Target: DUF3349 domain-containing protein

Target sequence: MGEKLSPADLELYQRTDEVLHNVWDPIGVANAPMARDEYHGYLPQVFRLLKEAASAEEISTYLESIATERMGFNANPLQAREVAELLLEWKEVVDAKHTSSSGRS

Starting minibinder: HNNPSGPKVSPRRVVFTVRQLVENARGFLSPGDMEIAERIVREIEARAGRLSSIEITREAIADVERDFSGYFRERVLAFLRRILELLEAN

All structures here were computed, and every binding outcome was judged from those predicted interfaces rather than measured.

## Mutant 1: Arg13 to Asn

According to the model, asparagine in place of Arg13 likely diminished binding greatly relative to the starting binder, which remained the working design. In the binder's first helix, arginine had formed salt bridges with target Glu82 and Glu89. Asparagine gave these up but still touched target Leu86 and hydrogen-bonded to Glu89. The contacts alone may not explain the drop, and asparagine's poor fit in helices could have contributed.

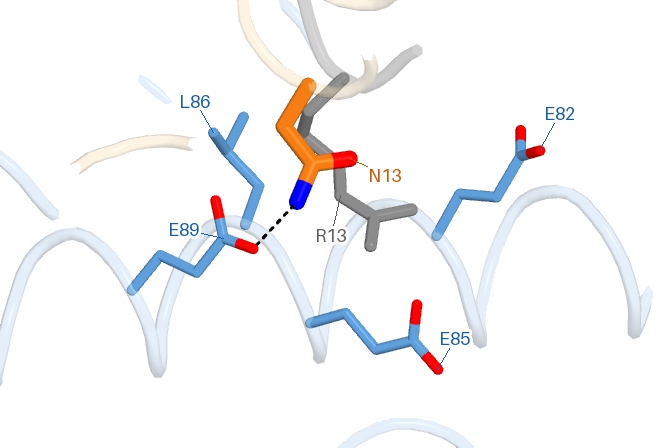
Asparagine (orange) in place of Arg13 (gray), with target Glu82, Glu85, Leu86 and Glu89 (blue). Dashes in these pictures mark polar contacts in a single prediction; a bond that most other predictions lack is treated as absent in the text.

## Mutant 2: Asn24 to Tyr

With tyrosine in place of Asn24, the predicted grip on the target loosened sharply. From the first helix, asparagine had hydrogen-bonded to the backbone of target Asn22 and Val23 and rested against Asp25. The mutant could not be placed reliably on the target. A bulky ring probably could not substitute for a small amide so close to the target's main chain.

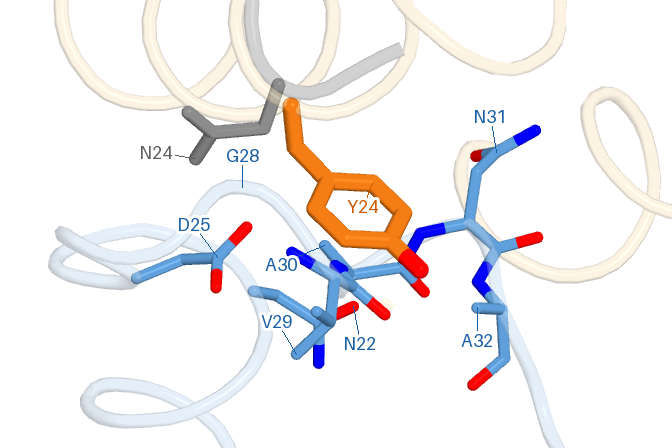
Tyrosine in place of Asn24, overlaid on the working design's pose, near target Asn22, Asp25 and Gly28 through Ala32.

## Mutant 3: Arg82 to Lys

Lysine in place of Arg82 was modelled as an affinity-neutral change and was not kept. In the binder's fourth helix, arginine had paired with target Glu18 and touched Trp90, while sitting near the like charge of target Arg15. Lysine stayed beside Arg15 but lost the other contacts. Gains elsewhere, including a salt bridge from binder Arg12 to target Glu82, may have compensated.

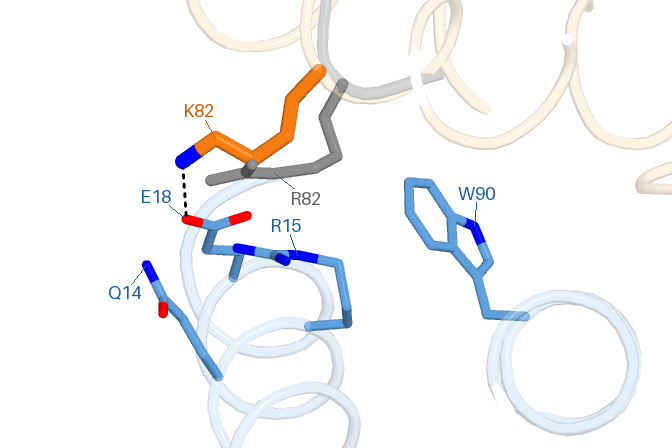
Lysine in place of Arg82, with target Gln14, Arg15, Glu18 and Trp90.

## Mutant 4: Arg13 to Ala

Alanine in place of Arg13 gave roughly equal predicted affinity and was not kept. The salt bridges disappeared, and alanine only grazed target Leu86 and Glu89. Those charge pairs therefore appeared dispensable. Because alanine favors helices, the result suggested that asparagine's penalty came from asparagine itself rather than from the missing charge.

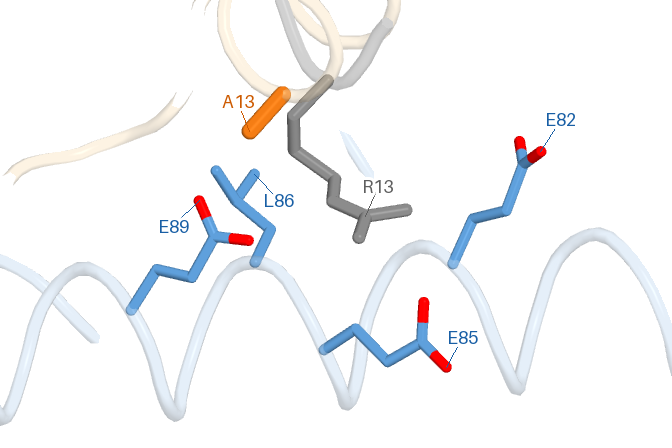
Alanine in place of Arg13, with target Glu82, Glu85, Leu86 and Glu89.

## Mutant 5: Phe16 to Gln

The model indicated that glutamine in place of Phe16 likely weakened binding severely. The ring, on the first helix, had nestled against target Val23, Gln79, Glu82 and Val83. Glutamine found no lasting contact, and the binder adopted a different pose. A polar amide was presumably a poor partner for the target's nonpolar valines.

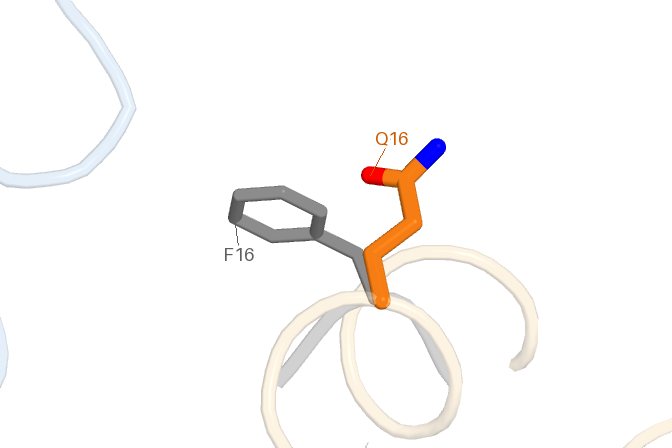
Glutamine in place of Phe16, with the earlier binder overlaid on the new pose and no target residue near enough to draw.

## Mutant 6: Tyr71 to Phe

The computed grip loosened with phenylalanine in place of Tyr71. Tyrosine, on the fourth helix, had lain against Asn31 and Pro33 in a target loop, whereas phenylalanine held no consistent contact. The two side chains differ only by a hydroxyl, which may have helped seat the ring beside this partly polar loop.

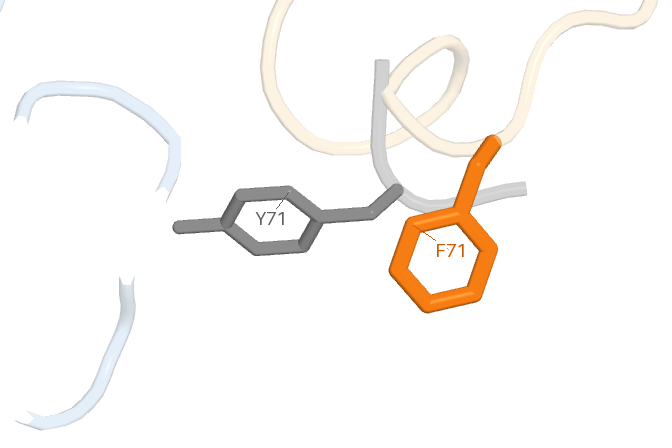
Phenylalanine in place of Tyr71, with the earlier binder overlaid on the new pose and no target residue near enough to draw.

## Mutant 7: Ala25 to Tyr

Tyrosine in place of Ala25 was a strongly affinity-reducing change in the predicted complex. Alanine, on the first helix, had just brushed target Asn31, and tyrosine pressed against it. Meanwhile, binder Phe16 lost target Val83, and binder Gln20 lost its hydrogen bond to the backbone of target Val23. The added bulk probably nudged the helix out of position.

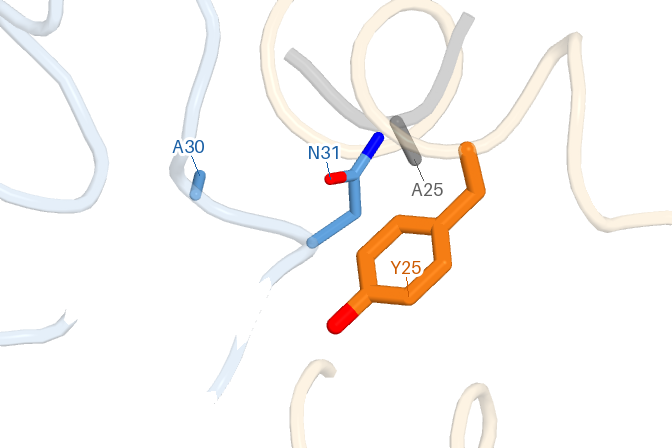
Tyrosine in place of Ala25, with target Ala30 and Asn31.

## Mutant 8: Arg75 to Asn

Asparagine in place of Arg75 brought a large gain in predicted affinity, and this mutant became the working design. Arginine, on the fourth helix, had hydrogen-bonded to target Asn22 and Asn31. Asparagine kept the bond to Asn22 and exchanged the other for one to the backbone of target Ala30. Farther away, binder Arg12 and Arg13 gained salt bridges to target Glu82 and Glu85, respectively. The shorter side chain may have let the whole binder settle more snugly.

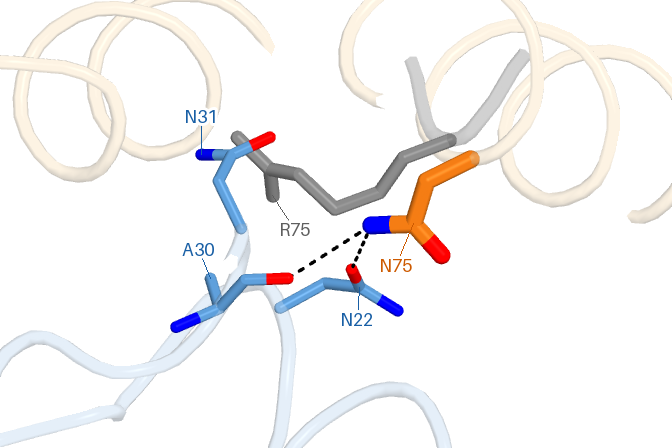
Asparagine in place of Arg75, with target Asn22, Ala30 and Asn31.

## Mutant 9: Phe16 to Ile

By the model's account, isoleucine in place of Phe16 likely left binding far weaker than in the new working design. The ring had reached target Val23, Gln79, Glu82 and Val83, but isoleucine only skimmed Glu82. Binder Gln20 also lost its bond to the target backbone. Hydrophobicity alone seemed insufficient without the reach and flat face of an aromatic ring.

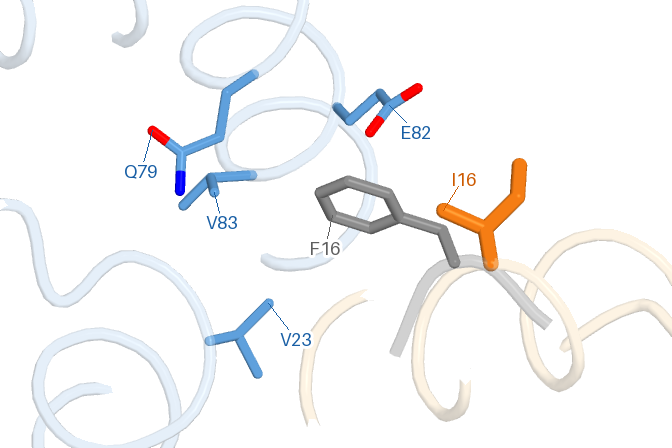
Isoleucine in place of Phe16, with target Val23, Gln79, Glu82 and Val83.

## Mutant 10: Leu21 to Pro

With proline in place of Leu21, the modelled grip slackened greatly. Both residues touched target Asn22, but in the mutant, binder Gln20 and Asn24 lost their hydrogen bonds to the backbone of target Val23 and Asn22, respectively. Binder Asn24 bonded instead to the backbone of target Trp24 and Asp25. Proline lacks the amide hydrogen that a helix relies on, so it probably distorted this stretch of the first helix.

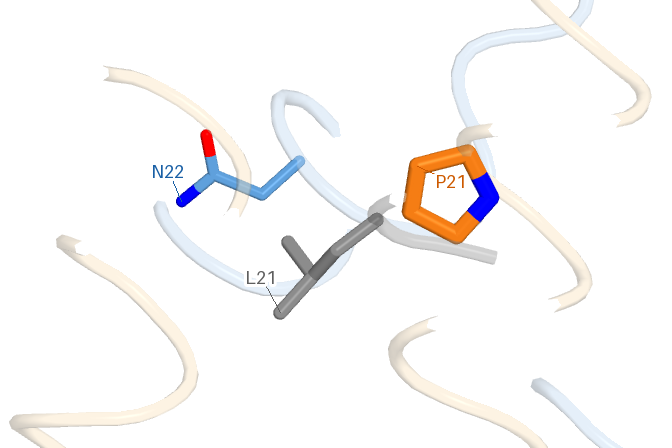
Proline in place of Leu21, with target Asn22.

## Mutant 11: Ile83 to Ser

Serine in place of Ile83 was predicted to be an affinity-enhancing change, and it joined Asn75 in the working design. Isoleucine, on the fourth helix, had leaned on target Trp90. Serine preserved that contact and added a hydrogen bond to target Arg15, while binder Leu87 came against Trp90. A small hydroxyl side chain plausibly suited this boundary between charged and aromatic surface.

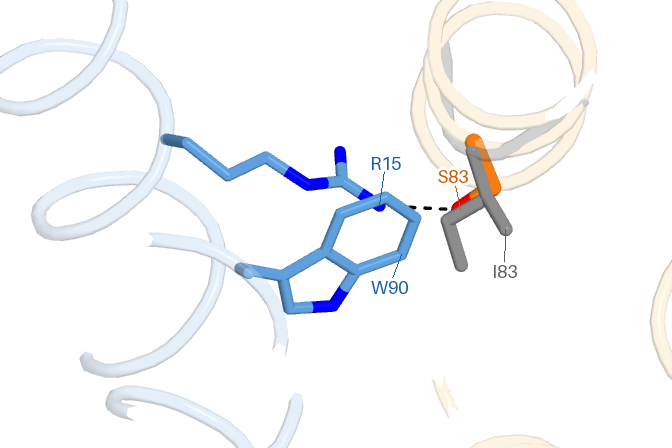
Serine in place of Ile83, with target Arg15 and Trp90.

## Mutant 12: Arg82 to Lys

Lysine in place of Arg82, now alongside binder Asn75 and Ser83, left predicted affinity about level and was not adopted. Like arginine, it formed a salt bridge with target Glu18 and lay near target Arg15. Either positive side chain appeared able to fill this role.

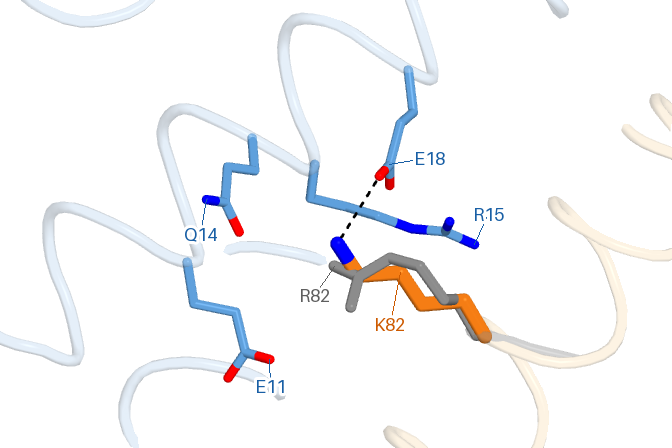
Lysine in place of Arg82, with target Glu11, Gln14, Arg15 and Glu18.

## Mutant 13: Phe79 to Met

The model suggested that methionine in place of Phe79 likely had little effect on binding, and phenylalanine stayed. From the fourth helix, both fitted against target Arg15, Glu18, Val19, Asn22 and Val23, and methionine added a hydrogen bond from its backbone to Arg15. Its flexible nonpolar chain apparently covered this patch as well as the ring had.

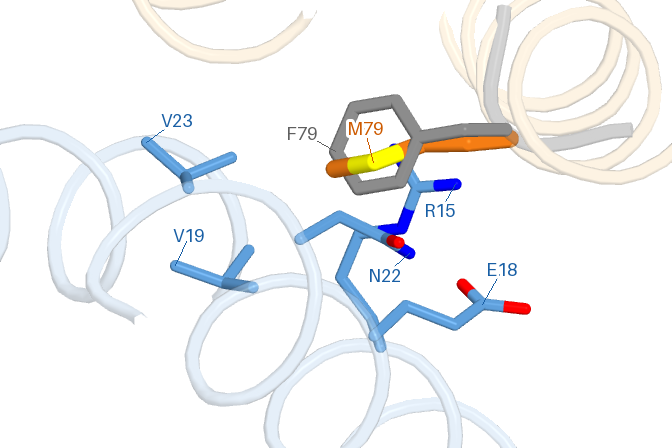
Methionine in place of Phe79, with target Arg15, Glu18, Val19, Asn22 and Val23.

## Mutant 14: Arg13 to Tyr

The predicted grip neither tightened nor loosened appreciably with tyrosine in place of Arg13, and arginine was retained. Salt bridges to target Glu82, Glu85 and Glu89 gave way to simple packing against the same residues, and contact with target Leu86 was lost. As with alanine, a positive charge here seemed optional despite the acidic surroundings.

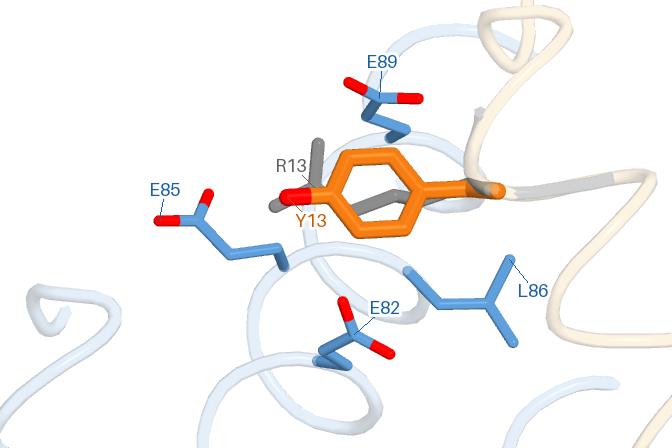
Tyrosine in place of Arg13, with target Glu82, Glu85, Leu86 and Glu89.

## Mutant 15: Phe16 to Tyr

Tyrosine in place of Phe16 was an affinity-neutral change in the computed complex and was not carried forward. It held on to target Val23 and Glu82, though not Gln79 or Val83. Set beside glutamine and isoleucine, this pointed to the aromatic ring as the feature that mattered.

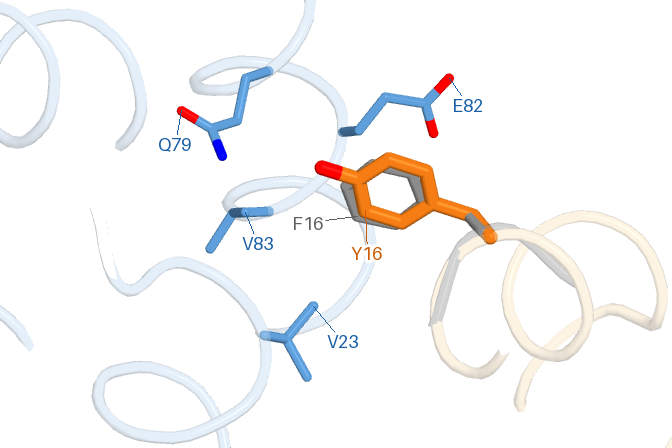
Tyrosine in place of Phe16, with target Val23, Gln79, Glu82 and Val83.

## Mutant 16: Leu87 to Phe

Phenylalanine in place of Leu87 came out about even in predicted affinity, and leucine remained. Near the end of the fourth helix, leucine had touched target Trp90, and the larger ring reached Val93 as well. Binder Asn90, however, lost its hydrogen bonds to the backbone of target Val93 and Lys97, which may have offset the extra packing.

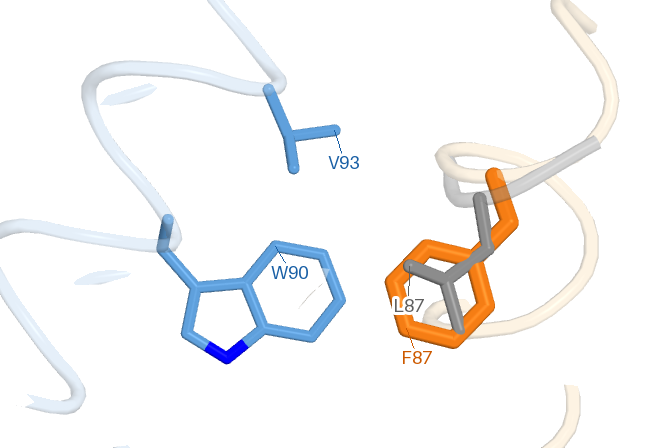
Phenylalanine in place of Leu87, with target Trp90 and Val93.

## Final design

The best design was mutant 11, carrying asparagine in place of Arg75 and serine in place of Ile83. Its predicted binding was far better than that of the starting binder, and its interface was modelled with confidence.

Final sequence: HNNPSGPKVSPRRVVFTVRQLVENARGFLSPGDMEIAERIVREIEARAGRLSSIEITREAIADVERDFSGYFRENVLAFLRRSLELLEAN

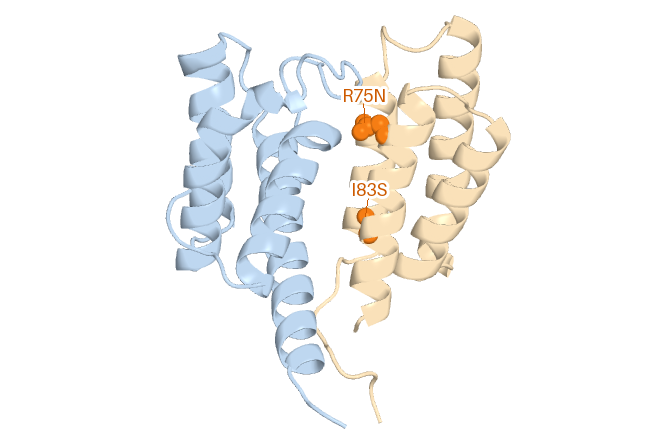
The whole final complex, with the target pale blue, the binder pale orange, and binder Asn75 and Ser83 as orange spheres.

## What the target wanted from a binder

On the binder's first helix, the predictions favored an aromatic ring at position 16, against target Val23 and Glu82. They also favored keeping binder Asn24, which bonded to the target backbone around Asn22 and Val23 together with the untested binder Gln20. Position 13 accepted arginine, alanine or tyrosine.

On the fourth helix, they favored short polar side chains at two sites: asparagine at 75, facing target Asn22 and Ala30, and serine at 83, facing target Arg15 and Trp90. Tyrosine was preferred to phenylalanine at 71. There was room for phenylalanine or methionine at 79, arginine or lysine at 82, and leucine or phenylalanine at 87.

The mutations most worth avoiding, by prediction, all lay in the binder's first helix: asparagine at 13, glutamine or isoleucine at 16, proline at 21, and a bulky tyrosine at 24 or 25.